Designing a nanobody against a DUF6878 protein

The target is a DUF6878 domain-containing protein from Roseobacteraceae.

Target sequence: MELLAQLRALGISEVAVDYEGYGDSGSVEDVTVQPAEVNLPEPLVTEVGDFAWSLAYHHHPGFENNEGGYGTLSWDITADSITLDHADRYVECSHSYVEGL

Starting nanobody, numbered sequentially along the chain: QVQLVESGGGLVQPGGSLRLSCAASRSLDDFALSGWYRQAPGKERESVASHLRGYGSIYADSVKGRFTISRDNAKNTVYLQMNSLKPEDTAVYYCTTTLSGTYEGSWGQGTQVTVSS

A model of the two together, with the target as the first chain:
């Protein structure tokens, strides 16, 4: 994988990406790395964001529709181990009934 | 706007093969993801195979070793080669993409795959 090799070449040990989808589109809210002092070049920030969104989309196709969803991709670059913590949003209704008005 | 047109579905016997095609209206390099999902009656959508920009291809466990996603960038076309088909593969197959950066999602009209003896 080209992306993993690029991140390793920069000395990055961990990447975390926060994302959110709603209304049939989405955004990457935050990209953080360890060590925190490393600055990712902008093209690589875009690639990391695209990767996180795409992995979330693969596991939750259409999650950005309607009420949407959000989550965090965490990538241990040293071990090449990925976790995805994802939440889908949904609507519940609270009903009440009143008579004698 | 992204238009996606699937083709290649049909009726096939168990153990058979089909190749699905998805013609996109713009360059495949514009997508963060291009891939395939399927939906059978009464079941939830299930991702089958996806190509992830900067990473490669990933597959659902149920299709690993039998299905292969591929791309022809010159033709703006995504393929799904389906081998060793089983009755449980019966579904409508949809091509799907998300744009890089904005992550606007797009879906094709779907193509029916029926695997039956």
């Amino acid at each position: 994988m080209e992306l993993l090799a690029q991140l390793r070449a920069l000395g990055i040990s961990e990447v975390a990406v926060d994302y959110e989808g709603y209304g049939d589109s989405g955004s990457v809210e935050d990209v953080t790395v360890q060590p925190a002092e490393v600055n990712l070049p902008e093209p690589l920030v875009t690639e990391v964001g695209d990767f996180a969104w795409s992995l979330a989309y693969h596991h939750h196709p259409g999650f950005e529709n309607n009420e949407g969803g959000y989550g965090t991709l965490s990538w241990d670059i040293t071990a090449d181990s990925i976790t995805l913590d994802h939440a889908d949003r949904y609507v519940e209704c609270s009903h009440s009934y009143v008579e004698g008005l | 706007q992204v238009q996606l047109v699937e083709s290649g579905g049909g009726l096939v016997q168990p153990g058979g093969s089909l190749r699905l095609s998805c013609a996109a209206s713009r360059s495949l390099d514009d997508f963060a993801l291009s891939g395939w999902y399927r939906q059978a009656p009464g079941k939830e959508r299930e991702s089958v195979a996806s190509h992830l920009r900067g990473y490669g291809s990933i597959y659902a466990d149920s299709v690993k070793g039998r299905f292969t996603i591929s791309r022809d960038n010159a033709k703006n076309t995504v393929y799904l080669q389906m081998n060793s088909l089983k009755p449980e593969d019966t579904a409508v197959y949809y091509c799907t993409t998300t744009l890089s950066g904005t992550y606007e999602g797009s879906w094709g009209q779907g193509t029916q795959v029926t695997v039956s003896s």

Every structure and binding outcome here is a prediction from a modelled interface, not a measurement.

Trial 1 makes the binder mutations Tyr55His, Ser100Gly and Tyr103Gly. Tyr55 touches target Met1 and Phe51. Ser100 and Tyr103 hydrogen-bond to target Asp50, and Tyr103 also lies against target residues 26–28 and Trp53. Is the predicted effect favourable or unfavourable?

Result: Unfavourable. His55 keeps only Phe51, and the glycines give up the Asp50 bonds and the ring's packing. Losing that broad CDR3 surface probably contributes.

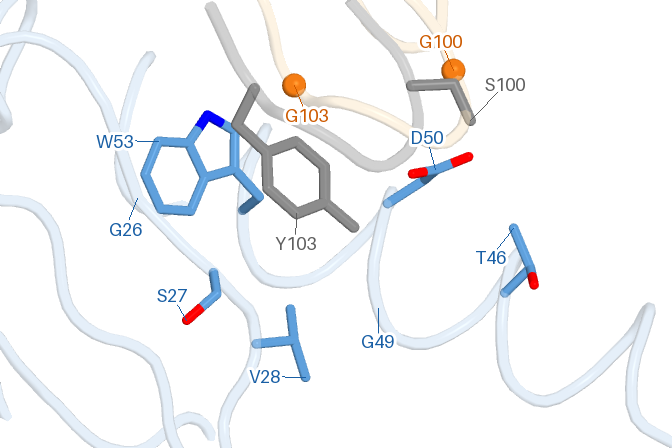
Tyr103Gly and Ser100Gly near target Asp50 and Trp53, with old side chains gray, new ones orange and target residues blue. Throughout, dashed lines are the polar contacts of just the one model drawn; some don't hold up in repeat predictions, and the text doesn't count them.

Trial 2 combines Leu52Val, Ile58Tyr and Tyr59Gly in CDR2. Leu52 rests on target Phe51, Ser54 and Leu55, while Ile58 contacts target His58 and Tyr59 grazes it. Do these mutations reduce predicted affinity?

Result: Yes, it seems to decrease. Tyr58 reaches target Leu55, but Val52 loses it, and may be too short for this hydrophobic patch.

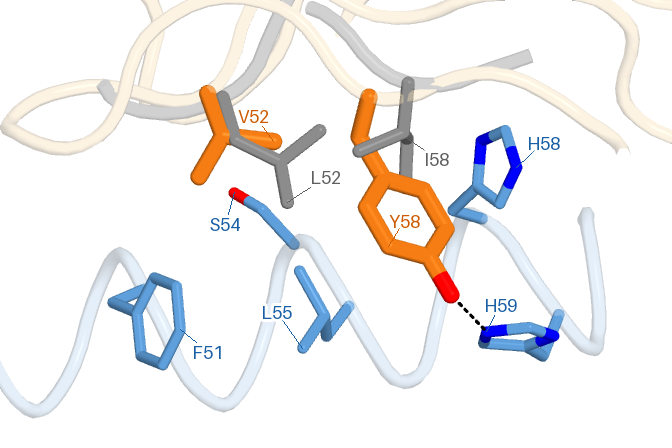
Leu52Val and Ile58Tyr beside target Phe51, Leu55 and His58.

Trial 3 tries Arg53Leu, Tyr59Leu and Gly105Glu. Arg53 forms a salt bridge with target Asp50, Tyr59 is peripheral, and Gly105 skims target Asp24 and Glu64. Would modelled binding remain the same?

Result: Yes, roughly. The bridge disappears, while Glu105 hydrogen-bonds to target Tyr57 and Asn65 but approaches the like-charged Glu64. Gains and losses may cancel.

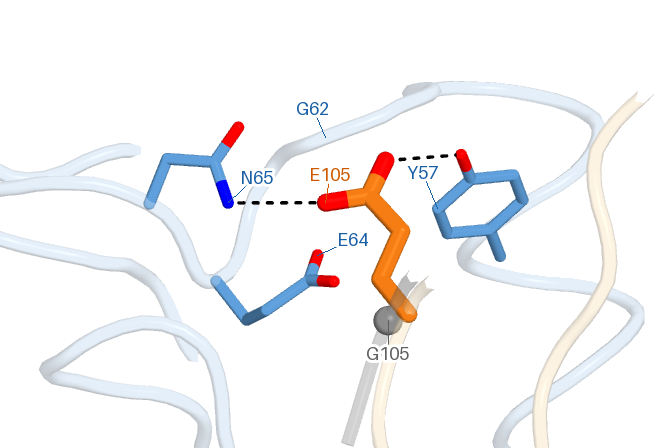
Gly105Glu among target Tyr57, Glu64 and Asn65.

Trial 4 is Ile58Leu, at a residue that leans on target His58. Is predicted binding enhanced?

Result: No, it is essentially unaltered. Leucine, of similar size and hydrophobicity, keeps that contact.

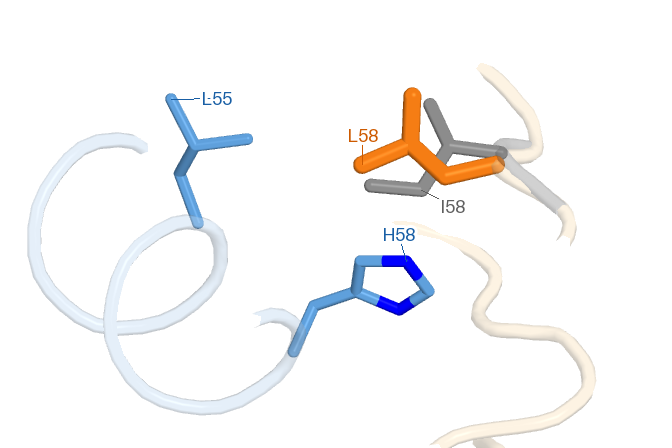
Ile58Leu next to target Leu55 and His58.

Trial 5 pairs Ile58Val, again beside target His58, with Gly105Ala, where glycine hardly reaches the target. Is the pair predicted to be favourable or unfavourable?

Result: Favourable, and both mutations are kept. Val58 retains His58, and Ala105 meets target Tyr57, although binder Thr96 lets go of it. A methyl group against that ring may help, but neither mutation is tested alone.

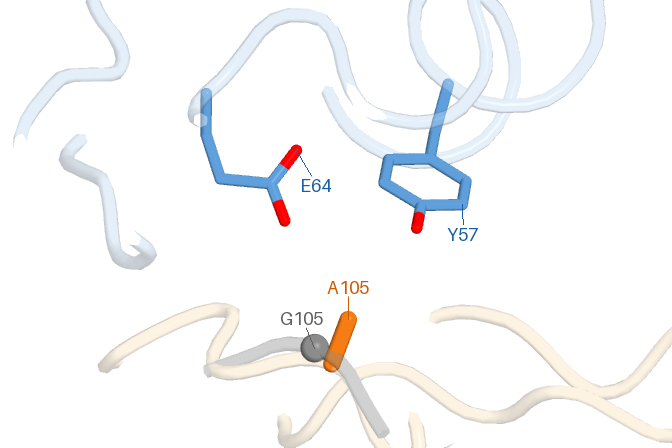
Gly105Ala near target Tyr57 and Glu64.

Trial 6 adds Glu104Arg in CDR3, where the glutamate only brushes target Asp24. Does it reduce predicted affinity?

Result: No, affinity seems to increase, and Arg104 joins the best design so far. It forms a salt bridge with Asp24, so replacing a like charge with an opposite one is the likely benefit.

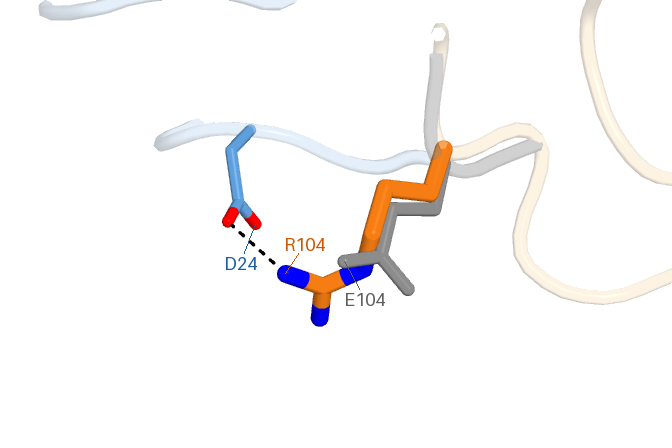
Glu104Arg beside target Asp24.

Trial 7 introduces Ser50Tyr, Tyr59Asn and Tyr103Trp. Ser50 hydrogen-bonds to target His58, Tyr59 grazes it, and Tyr103 spans target Ser27, Val28, Asp50 and Trp53. Would modelled binding remain the same?

Result: No, it would fall sharply. Trp103 keeps much of the old footprint, but Tyr50 loses the His58 bond, and binder Ser47 loses its bond to that residue's backbone. Crowding around the histidine is a plausible cause.

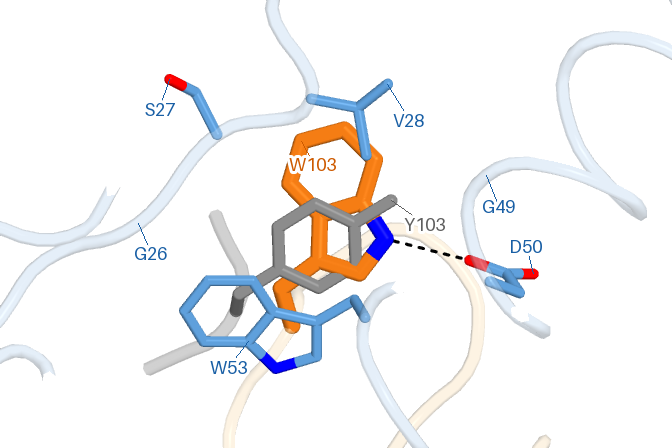
Tyr103Trp against target Val28, Asp50 and Trp53.

Trial 8 is Arg53Lys. The arginine now touches target Glu47 as well as bridging to Asp50. Is predicted binding enhanced?

Result: No, it is diminished. Lysine keeps the charge but makes neither contact, suggesting that arginine's reach and shape matter in this setting.

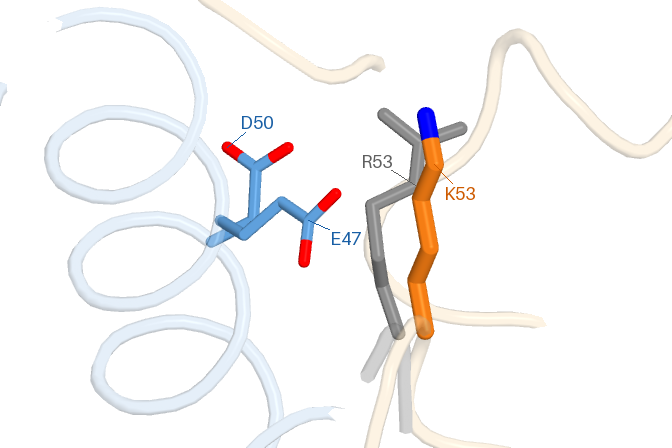
Arg53Lys near target Glu47 and Asp50.

Trial 9 makes Tyr59Phe, on the fringe of target His58. Is the predicted effect favourable or unfavourable?

Result: Neither; it looks neutral. Phenylalanine stays just as peripheral, so the hydroxyl appears dispensable.

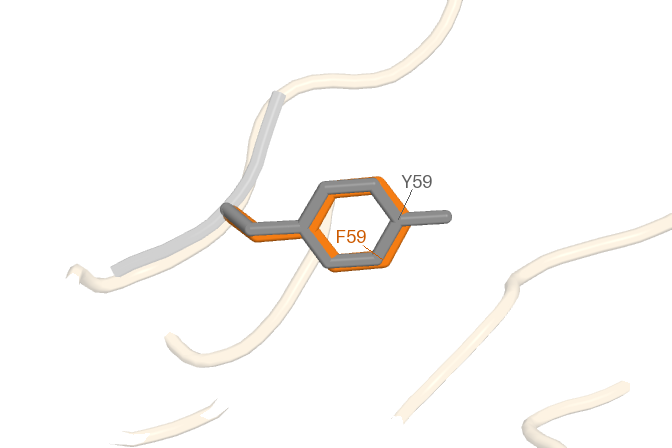
Tyr59Phe, with no target residue close enough to be drawn.

Trial 10 tests Ser100Thr, where serine hydrogen-bonds to target Asp50. Does it reduce predicted affinity?

Result: No, affinity seems steady. The bond is lost, so it may be worth little, or be offset by new packing from binder Thr96 and Tyr103.

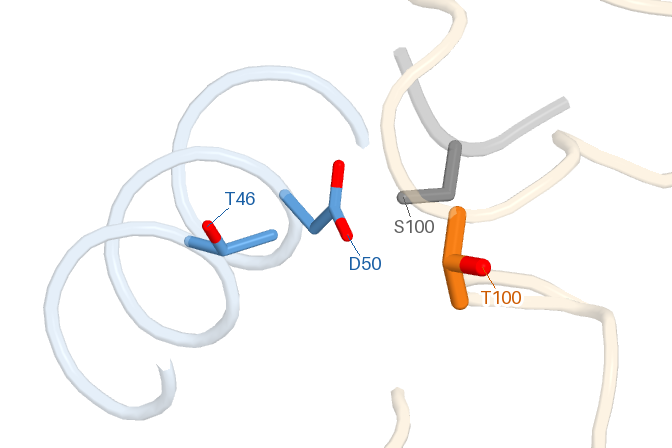
Ser100Thr near target Thr46 and Asp50.

Trial 11 applies Arg53Asn to the arginine facing target Glu47 and Asp50. Would modelled binding remain the same?

Result: No, it would decrease. Short, neutral asparagine scarcely reaches either acid, and nothing appears to replace the salt bridge.

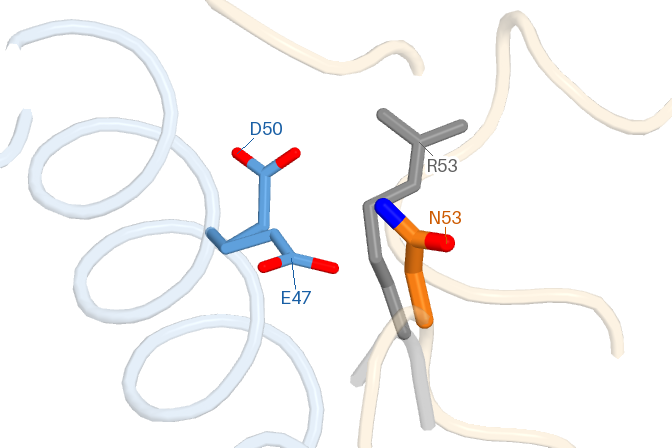
Arg53Asn facing target Glu47 and Asp50.

Trial 12 combines Leu33Asn, Leu52Tyr and Arg104Phe. Leu33, in CDR1, covers target Ser54, Tyr57 and His58. Leu52 sits on target Phe51, Ser54 and Leu55, and Arg104 pairs with target Asp24. Is predicted binding enhanced?

Result: No, it is greatly diminished. Asn33 and Tyr52 gain hydrogen bonds, but Asn33 leaves both rings, the Asp24 bridge goes, and binder Ser47, Ser50 and Val58 loosen around target His58. Those losses probably outweigh the new bonds.

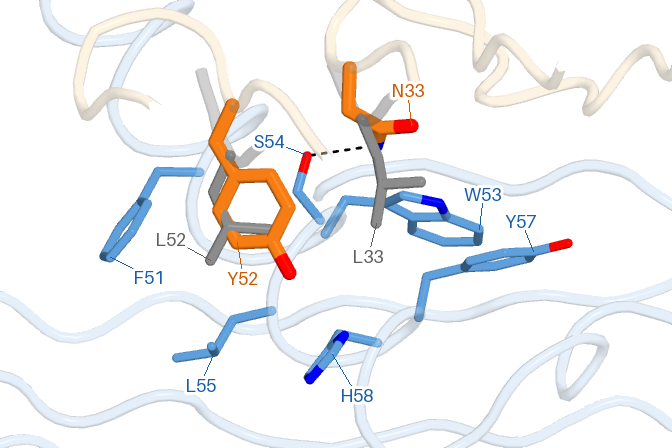
Leu52Tyr and Leu33Asn along target Phe51, Ser54, Tyr57 and His58.

Trial 13 is Thr98Tyr, at a CDR3 residue touching target Tyr57. Is it predicted to be favourable or unfavourable?

Result: Neither; it looks neutral. Tyr98 gains target Trp53 and hydrogen-bonds to Ser54 and the Asp50 backbone, but leaves Tyr57, while binder Leu33 and Arg53 lose packing. It seems an even trade.

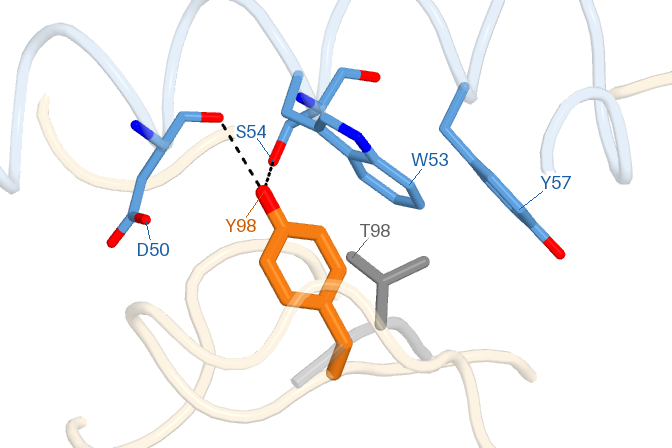
Thr98Tyr near target Asp50, Trp53, Ser54 and Tyr57.

Trial 14 joins Ser50Phe and Arg53Pro, replacing the partners of target His58 and Asp50, respectively. Do they reduce predicted affinity?

Result: Yes, it seems to drop steeply. The salt bridge vanishes, along with the hydrogen bonds from binder positions 47 and 50 to His58. Proline may also strain CDR2.

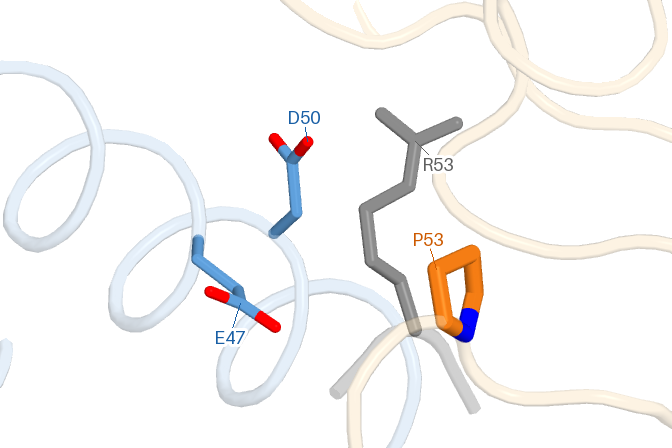
Arg53Pro near target Glu47 and Asp50.

Trial 15 makes Leu52Phe, Arg53Lys and Thr98Ile. Leu52 contacts target Phe51, Ser54 and Leu55, Arg53 engages target Glu47 and Asp50, and Thr98 touches target Tyr57. Would modelled binding remain the same?

Result: No, it would increase, and all three are kept. Phe52 extends to target His58, and Ile98 spans target Trp53, Ser54 and Tyr57, although binder Leu33 loses some packing. Lys53 makes no bridge and was unfavourable alone, so fuller hydrophobic coverage by the other two probably explains the gain.

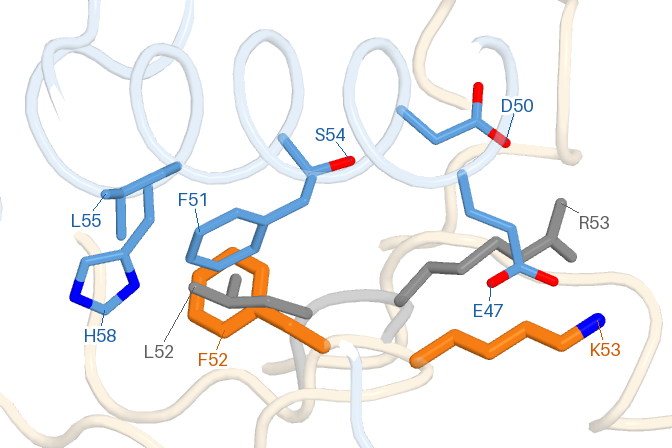
Leu52Phe and Arg53Lys near target Asp50, Phe51, Leu55 and His58.

Trial 16 tries Ala32Tyr and Ile98Trp. Ala32 sits against target Asp50, and Ile98 against target Trp53, Ser54 and Tyr57. Is predicted binding enhanced?

Result: No, it is much diminished. Tyr32 touches more of the helix, but Trp98 loses Tyr57, binder Phe52 leaves target His58, and binder Tyr55 leaves target Trp75 and Ile82. The two large rings may disturb the fit.

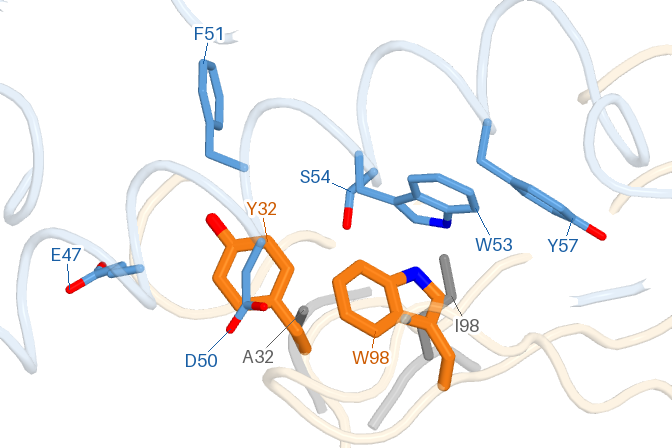
Ile98Trp and Ala32Tyr along target Asp50, Phe51, Trp53 and Tyr57.

Trial 17 combines Ala32Arg, Val58Leu and Ala105Leu, at residues touching target Asp50, His58 and Tyr57, respectively. Is the predicted effect favourable or unfavourable?

Result: Strongly unfavourable. Arg32 bridges to Asp50 and Leu105 keeps Tyr57, but binder residues 47, 50 and 58 all lose contacts with His58. Added bulk may shift the binder, though leucine at 58 was tolerated earlier.

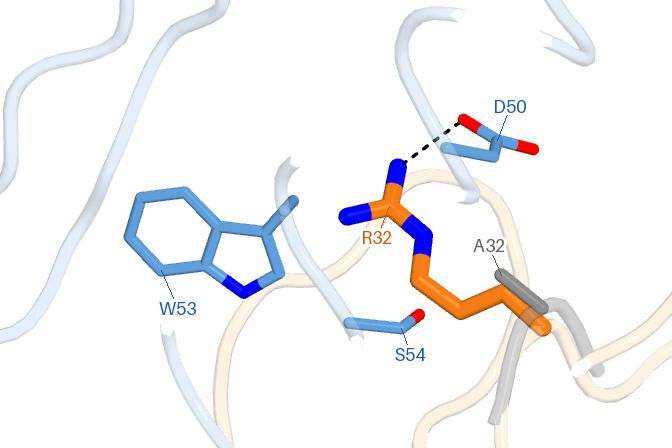
Ala32Arg beside target Asp50, Trp53 and Ser54.

Trial 18 pairs Ser50Leu with Ala105Asp. Ser50 hydrogen-bonds to target His58, and Ala105 rests on target Tyr57. Do they reduce predicted affinity?

Result: Yes, it seems to fall a long way. Binder positions 47 and 50 again lose their His58 bonds. Asp105 hydrogen-bonds to Tyr57 but lies near the like-charged target Glu64. Since glutamate at 105 appeared in a neutral trial, Leu50 is the stronger suspect.

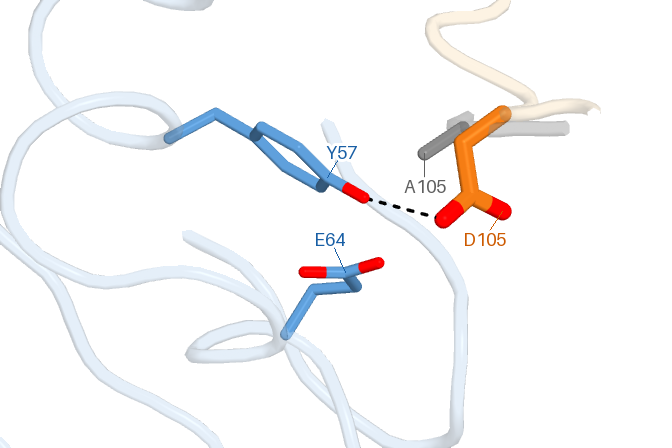
Ala105Asp near target Tyr57 and Glu64.

The best design overall comes from trial 15 and is predicted to bind far better than the start. It carries Leu52Phe, Arg53Lys, Ile58Val, Thr98Ile, Glu104Arg and Gly105Ala.

Final sequence: QVQLVESGGGLVQPGGSLRLSCAASRSLDDFALSGWYRQAPGKERESVASHFKGYGSVYADSVKGRFTISRDNAKNTVYLQMNSLKPEDTAVYYCTTILSGTYRASWGQGTQVTVSS

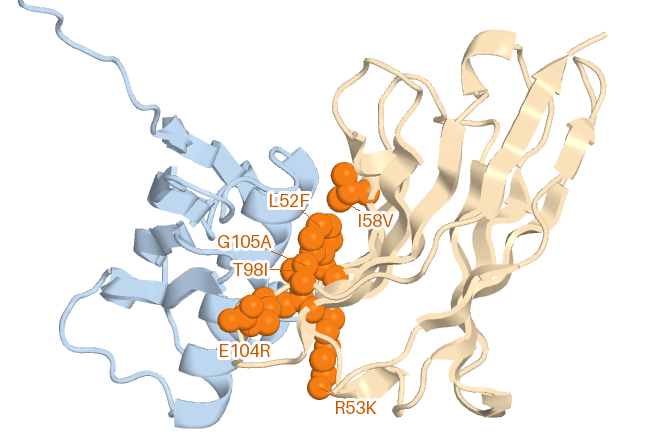
The final complex, with the target pale blue, the binder pale orange and the mutated side chains as orange spheres.

The predictions favour a binder that covers the target's helical face from Asp50 to His58 with well-fitted hydrophobic groups: Phe52 over target Phe51 and Leu55, Ile98 across target Trp53 and Tyr57, and Ala105 against Tyr57. Binder Tyr55 and Tyr103 extend that surface to neighbouring strands. Around target His58, they favour small hydrogen-bonding serines at binder positions 47 and 50, with a compact valine at 58.

Arginine is favoured at 104, near target Asp24, although in the final model it bonds to that residue's backbone instead of forming a salt bridge. At 53, arginine beats lysine and asparagine in single comparisons, yet the final design does without its bridge. Binder positions 59 and 100 tolerate conservative swaps.

The predictions discourage stripping the ring from 103 or enlarging 32 or 50, though these changes were only tried in combinations. Above all, they argue against gaining a new hydrogen bond or salt bridge at the cost of the fit around target His58.